A two-helix minibinder for a Lactobacillaceae exonuclease domain

The surface this binder covers is a patchwork of short helical stretches and loops, rich in leucine, isoleucine and proline, with polar and charged side chains around the edges. It belongs to an exonuclease domain-containing protein from Lactobacillaceae, and the 63-residue binder lays two helices across it. Every structure and outcome here is a computational prediction, and none comes from an assay.

The target sequence: MLNRDIYAVVDLETTRTTSETGRIIQIAVAFVQNKKIINQFSTLVNPGEQIPRNITQLTGITQNMVKGAPFFEDVAMTLHAMLQGTIFVAHNVNFDLPFLNAEFERVGLTALKSTALDTVPLSQILWPTAPGYRLVDMTNYLSLEHNHPHQADSDALATGELLIAILKRAEGLPMITLQALADLPLVLPRDTKTVFEKALAKIKQSHNHYRVTYK

The starting binder: METREERLEETREELKFQRSVYETLVKKVPDEYGKEKKEHKEFLKEVKKRLKAVKKKLKELEQ

A model of the two together, with the target as the first chain:
């Protein structure tokens, strides 16, 4: 049974931790459909400002590397169109989504209002015995491919693999467990609880289909 | 690099999170017997183990 949802798994590298003071220097997207990475997009971005030394140390992105890169306004319309109709996914979605939306708004594009999921709390719920919930912790724990930590294209692919593992794990939980998780009193980032709601609906549809076929 | 205070706050938030997950899972009474109930209880045991680990980590950070 094919699922038509397309997840856009986004990773950003930025000059600062807030969009008020910082700019994007790399964008990567991994597209996931039917539990497979089906496409990807990546670009360096010229921030129009100095990249702090600690950011270059962390990311490997130098001032020279972004000098010839497009400005955000040069890629914004294509990226905005590419993300339409997708489910936005990030590891700590409350960083990436507002940062990206601030950049879209600077160039006169509307903020993304699609469903958005956060793989951090999903990982915390689904693998409570993991030693940590940074992306590298989860890729090590689940033996997922993560070749170049702290590079946006590598991190987007790794988060895409983590999302696939999340979706498979959720669908493997018993119905009573999924009901409890869908009813959690916690406010999860964005629409993150919908993962459990969708998995629960799939199981209920299977049970109801079996009973309904007697009619 | 995280400061001690940042690690404390993160650990307190995780404690609240895992406690809420645990309490929600404990309250559910399975509608079915056997396999589904066993799998729910195994998942609950994992959450309980995490809750204990977070409590221990918090105690160590507060000293």
């Amino acid at each position: 049974m094919l699922n038509r949802d397309i997840y856009a798994v986004v990773d950003l590298e930025t000059t600062r931790t807030t969009s008020e003071t910082g700019r994007i220097i790399q964008i990567a997207v991994a597209f996931v459909q039917n539990k497979k990475i089906i496409n990807q997009f990546s670009t360096l971005v010229n921030p129009g400002e100095q990249i702090p030394r600690n950011i270059t140390q962390l990311t490997g992105i130098t001032q020279n590397m972004v000098k010839g890169a497009p400005f955000f306004e040069d890629v914004a319309m294509t990226l905005h169109a590419m993300l339409q109709g997708t489910i936005f996914v990030a590891h700590n979605v409350n960083f990436d989504l507002p940062f990206l939306n601030a950049e879209f708004e600077r160039v006169g594009l509307t903020a993304l209002k699609s469903t958005a999921l956060d793989t951090v709390p999903l990982s915390q719920i689904l693998w409570p015995t993991a030693p940590g919930y940074r992306l590298v912790d989860m890729t090590n724990y689940l033996s997922l491919e993560h070749n170049h930590p702290h590079q946006a294209d590598s991190d987007a692919l790794a988060t895409g693999e983590l999302l696939i593992a999340i979706l498979k794990r959720a669908e493997g939980l018993p119905m009573i467990t999924l009901q409890a998780l869908a009813d959690l009193p916690l406010v999860l980032p964005r629409d993150t609880k919908t993962v459990f709601e969708k998995a629960l609906a799939k199981i209920k549809q299977s049970h109801n289909h079996y009973r309904v076929t007697y009619k | 690099m995280e400061t001690r205070e940042e690690r404390l706050e993160e650990t307190r938030e995780e404690l609240k999170f895992q406690r809420s997950v645990y309490e929600t899972l404990v309250k559910k009474v399975p509608d079915e017997y056997g396999k589904e109930k066993k799998e729910h209880k195994e998942f609950l045991k994992e959450v309980k183990k995490r809750l204990k680990a977070v409590k221990k980590k918090l105690k160590e950070l507060e000293q």

Each candidate adds mutations to the best design so far, called the parent. Mutations arrive in pairs, so an outcome belongs to the pair and any explanation is an inference. Mutated positions are always the binder's.

We begin with P30→L/H40→N. P30, in the loop between the helices, grazes target I176, while H40 on helix 2 rests against target I176 and T177 and hydrogen-bonds to the latter. The candidate is predicted to bind far more weakly, and no reliable bound structure emerges. Asparagine may be too short to replace the histidine ring, or the loop may need proline's rigidity.

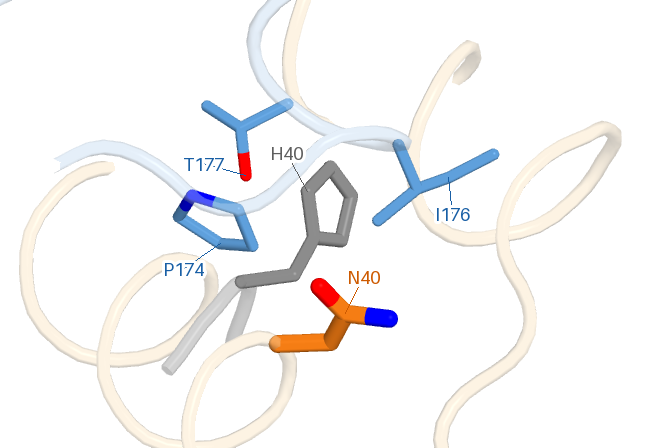
H40→N laid onto the parent's pose near target P174, I176 and T177, with the old side chain gray, the new one orange and target residues blue. Only one of the repeated predictions is pictured each time, with dashes for its possible hydrogen bonds; the discussion ignores those that don't recur across predictions.

P30→I/E36→P pairs the same loop position with E36 on helix 2, which lies against target P174 and hydrogen-bonds to the backbone of M175. This is expected to reduce affinity sharply, again without a trustworthy pose. Proline cannot make that side-chain bond and may distort the helix.

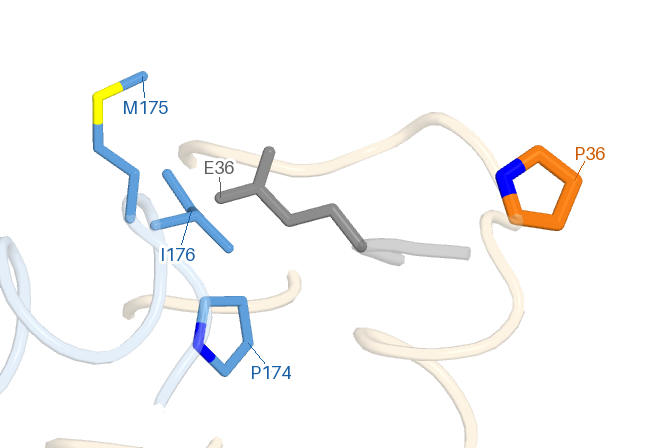
E36→P laid onto the parent's pose, with target P174, M175 and I176.

In F17→L/P30→K, the loop mutation joins one on helix 1, where F17 sits among target P121, Q124, I125 and L186. Predicted binding is much weaker, with no dependable placement. Leucine probably fills this broad nonpolar site less well than a ring, though the loss of P30, common to every candidate so far, could also be responsible.

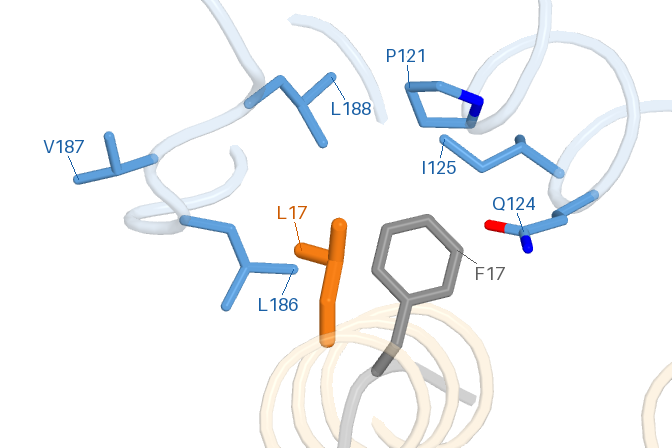
F17→L among target P121, Q124, I125, L186, V187 and L188.

K28→Y/R50→L replaces two long, basic side chains. K28 on helix 1 runs along target I176, Q179 and A180 and forms a salt bridge with D183. R50 on helix 2 contacts target P128 and Y133 and hydrogen-bonds to the A130 backbone. A large drop in affinity is predicted, and the binding mode is uncertain. Tyrosine cannot form the salt bridge, nor leucine the hydrogen bond, which may explain it.

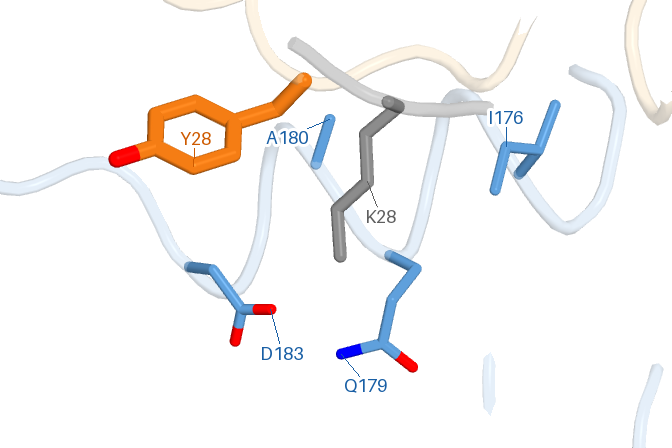
K28→Y laid onto the parent's pose beside target I176, Q179, A180 and D183.

Next comes Q18→S/E39→V. Q18 on helix 1 only brushes target Q124, and E39 on helix 2 leans on target P174. The pair is expected to reduce affinity greatly. S18 finds no lasting partner, and V39 just reaches target G172. Binder V21 and Y22 gain contacts around target Q124, I125 and P128, but T24 and K28 lose target A180, and K28 also leaves I176. That rearrangement seems a poor trade.

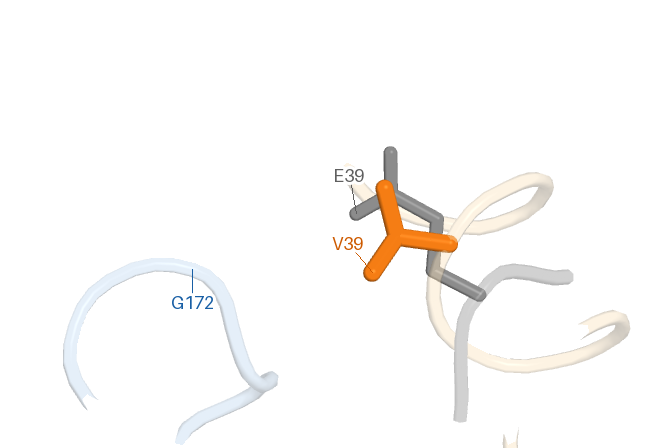
E39→V near target G172, with the old binder laid onto the new pose.

V21→A/E46→Y alters V21, which touches target L184 from helix 1, and E46, which contacts target T129 from helix 2 and forms a salt bridge with R169. The result is predicted to bind far more weakly and has no convincing pose. Alanine likely leaves a nonpolar gap, while tyrosine gives up the charge pairing.

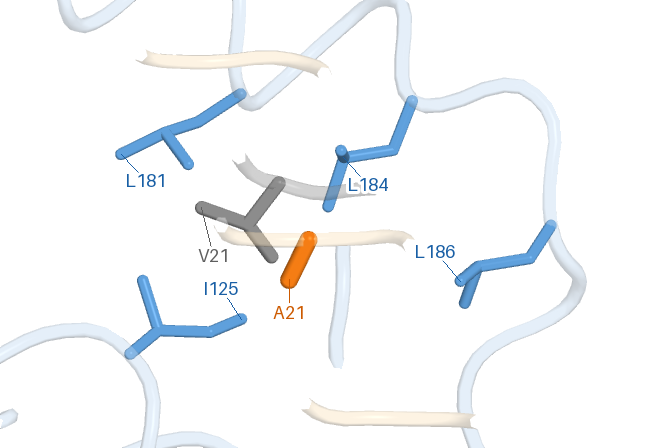
V21→A with target I125, L181, L184 and L186.

V29→P/E46→K reverses that same charge and changes a loop valine that skims target I176. Expected affinity falls steeply. P29 makes no stable contact, and K46 keeps target T129 but loses the bridge to R169. Binder L25 gains target L181, while K28 and F43 lose target I176 and L126 respectively. A lysine near an arginine is a plausible penalty, as is a second proline in the loop.

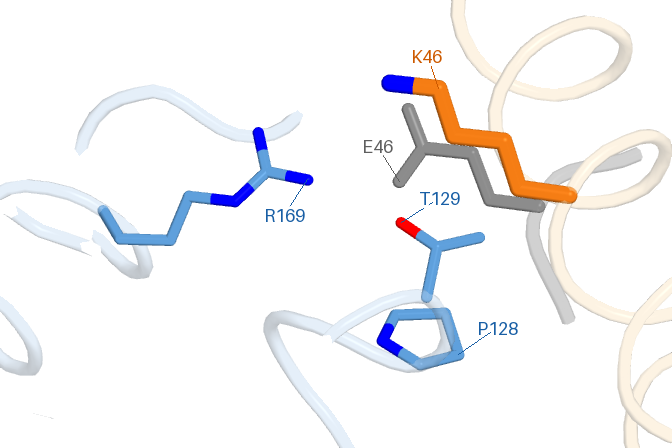
E46→K with target P128, T129 and R169.

Q18→N/Q63→K shortens the glutamine that brushes target Q124 and replaces the C-terminal residue, which has no regular contact. This candidate is predicted to bind more tightly and becomes the parent. Neither new side chain holds on to the target, although binder P30 now settles against target I176 and binder K49 against T129. The mutated residues' own contacts do not explain the gain.

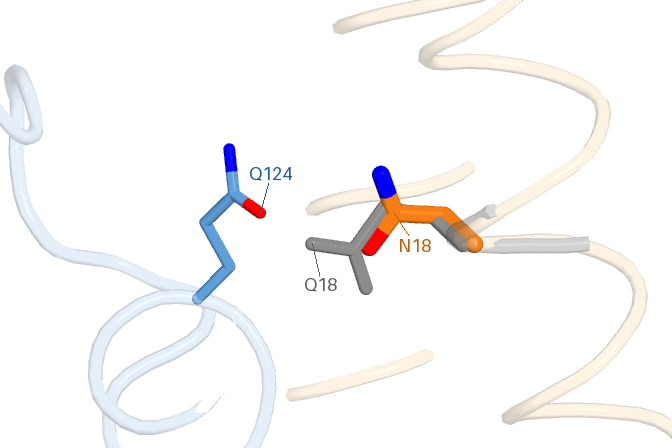
Q18→N beside target Q124.

E39→Y/R50→Y puts aromatic rings on helix 2. In this parent, E39 touches target P174, and R50 hydrogen-bonds to the backbone of target P128 and A130. Binding is predicted to be much weaker, with no credible pose. Tyrosine, like leucine earlier, may be unable to imitate the way arginine donates hydrogen bonds to a loop backbone.

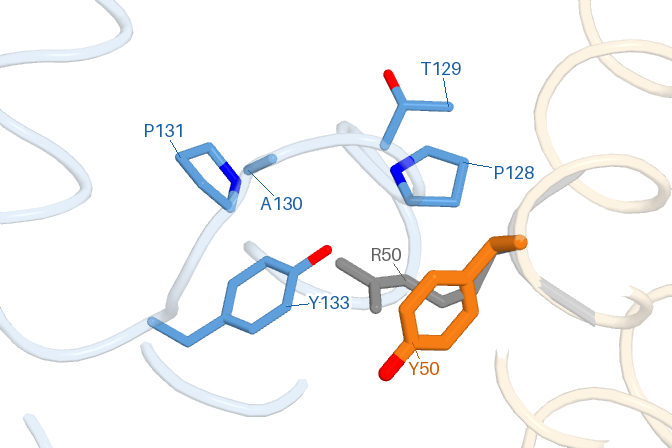
R50→Y with target P128, T129, A130, P131 and Y133.

K28→L/E46→L puts leucine at the positions that form salt bridges with target D183 and R169. The pair is expected to reduce affinity severely, and the binder cannot be placed with confidence. Nonpolar bulk alone apparently does not substitute for those charges in this pose.

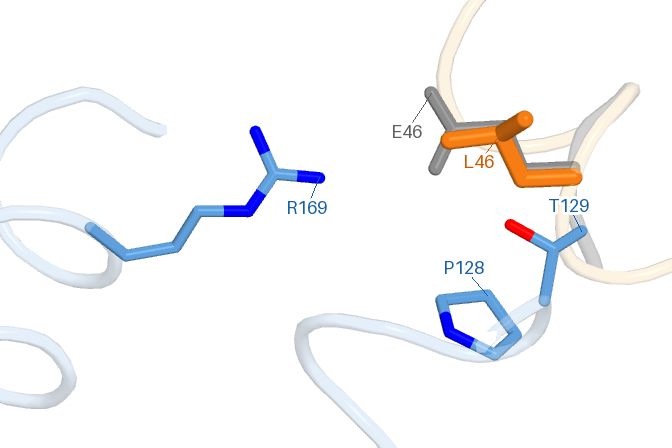
E46→L with target P128, T129 and R169.

F43→N/K55→E makes two changes on helix 2. F43 nestles among target L126, R169, L173, T177 and L181, whereas K55 has no consistent partner. The mutations are expected to enhance affinity greatly, and the candidate becomes the parent. The binder shifts on the target. N43 lies against target P128, and E55 remains free. Binder E2 and E10 form salt bridges with target R134, and binder R7 comes close to that like charge. Binder T24 loses target A180, and K28 loses I176 and its bridge to D183. Removing the bulky ring may permit a better overall fit, but the more negative surface from K55→E could contribute too.

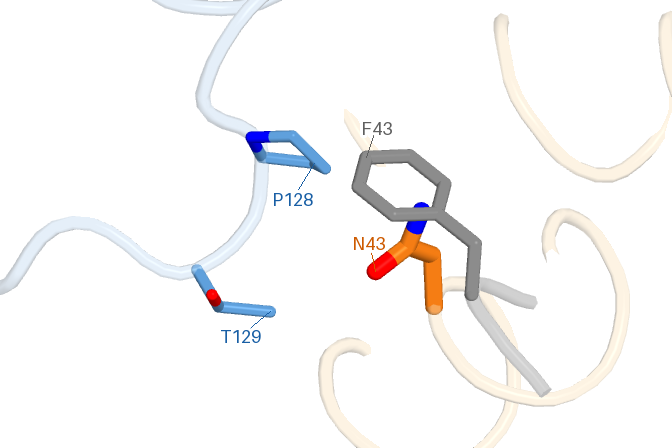
F43→N near target P128 and T129, with the old binder laid onto the new pose.

Y22→K/L25→F acts on helix 1 in the shifted pose. Y22 hydrogen-bonds to the backbone of target I125 and rests on P128, while L25 meets target A180 and L181. The prediction is for far weaker binding. K22 keeps P128 but not the hydrogen bond. F25 adds target T177, yet binder N18, S20 and K28 lose their packing on target Q124, L186 and A180 respectively. The larger ring may be prying the helix away.

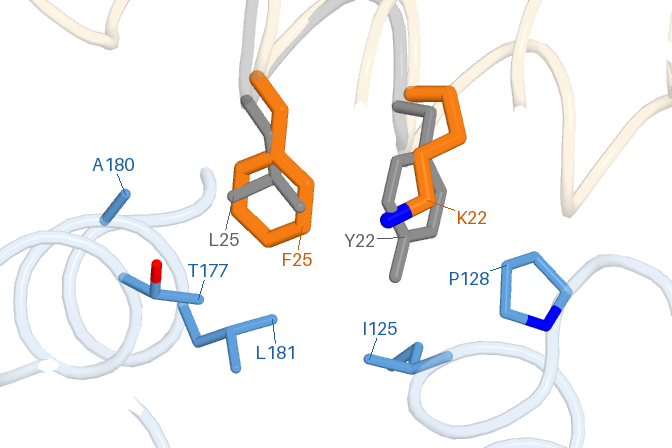
L25→F and Y22→K with target I125, P128, T177, A180 and L181.

In R7→W/E36→V, the outgoing arginine on helix 1 lies against target R134 and forms a salt bridge with D137, and the glutamate contacts target P174 and I176. This is expected to reduce affinity substantially. W7 hardly reaches R134, and V36 keeps only P174. The lost bridge is a likely cost, and valine is also a poorer helix former than glutamate.

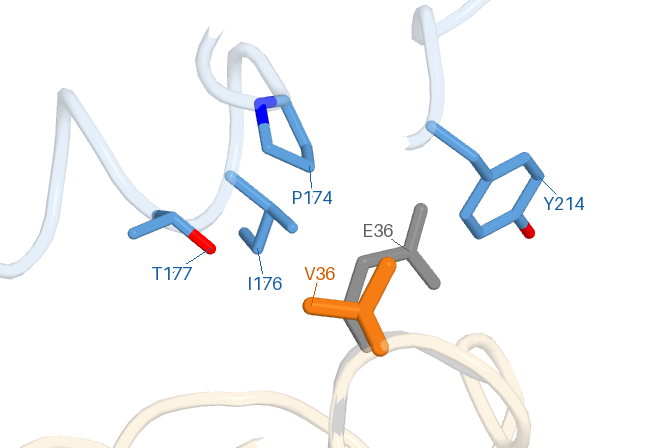
E36→V with target P174, I176, T177 and Y214.

R7→D/N18→V swaps that arginine for an acid and replaces N18, which now hydrogen-bonds to target Q124, Y133 and the P128 backbone. The candidate is predicted to bind more weakly. D7 forms a salt bridge with target R134 instead of D137. V18 touches target Q124 and P128 without hydrogen bonds, and binder E14 loses its backbone bond to Q124. The new charge pair seems not to cover these losses.

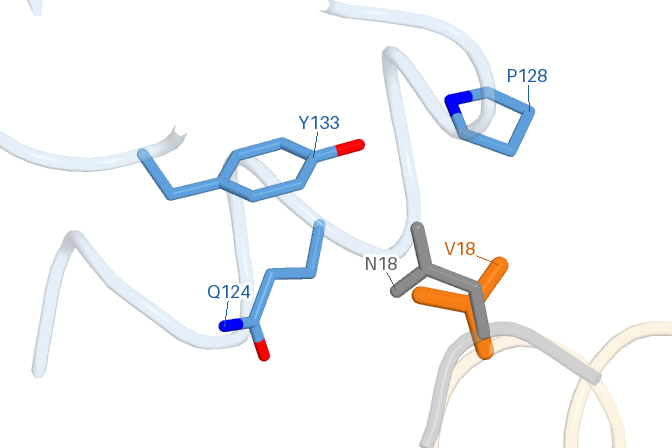
N18→V with target Q124, P128 and Y133.

E10→K/K28→G changes E10, which pairs with target R134, and K28, which still rests on target A180. Expected affinity goes down. Neither replacement keeps a contact, and binder E2 also loses its bridge to R134. A positive charge probably suits that neighborhood poorly, and glycine may loosen the end of helix 1.

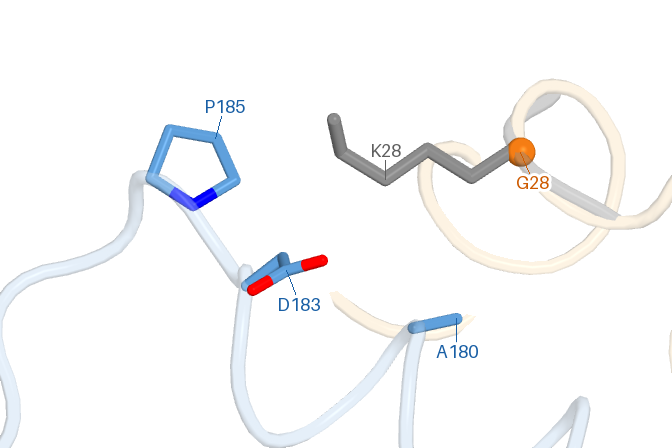
K28→G with target A180, D183 and P185.

E14→L/Y33→F makes two positions less polar. E14 on helix 1 touches target Y133 and has the backbone hydrogen bond to Q124, while Y33 in the loop lies on target I176. The pair is predicted to bind much more weakly. These contacts all survive, and L14 adds packing on Q124, so they offer no explanation.

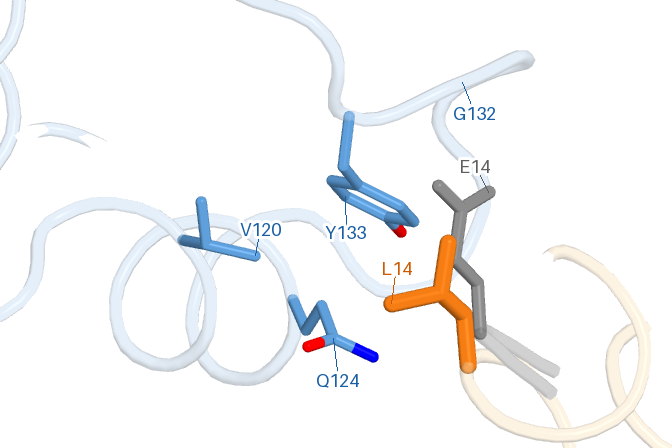
E14→L with target V120, Q124, G132 and Y133.

The best design overall carries Q18→N/F43→N/K55→E/Q63→K. It is predicted to bind far more tightly than the start, with a confidently modelled interface.

Its sequence: METREERLEETREELKFNRSVYETLVKKVPDEYGKEKKEHKENLKEVKKRLKAVEKKLKELEK

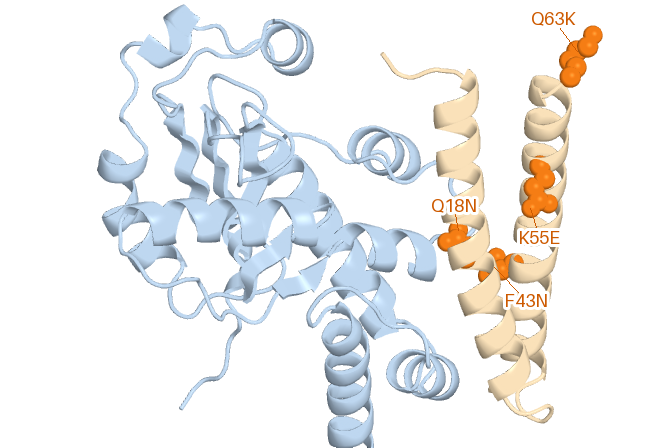
The final complex, with the target pale blue, the binder pale orange and side chains that differ from the start as orange spheres.

The predictions favor a nonpolar face on helix 1. Binder F17 supplies a broad ring for target P121, Q124, I125, L186 and L188, while the smaller V21 and L25 cover target I125, A180 and L181. Binder V29, P30 and Y33 gather around target I176, and every candidate that replaces P30 fares badly.

Around this core, the modelled interface favors specific polar partners. Binder N18 and Y22 hydrogen-bond to the target stretch from Q124 to Y133, H40 to target T177, and R50 to the backbone of target T129 and A130. The acids at binder positions 2 and 10 pair with target R134, and binder R7 with D137. At position 43, the best design has a small polar residue in place of a large ring.

With the caveat that no mutation is tested alone, the predictions argue against shrinking F17 or V21, enlarging L25, putting a positive charge at position 10, or trading charged and hydrogen-bonding side chains such as R7, E14, E36, E46 and R50 for greasier ones.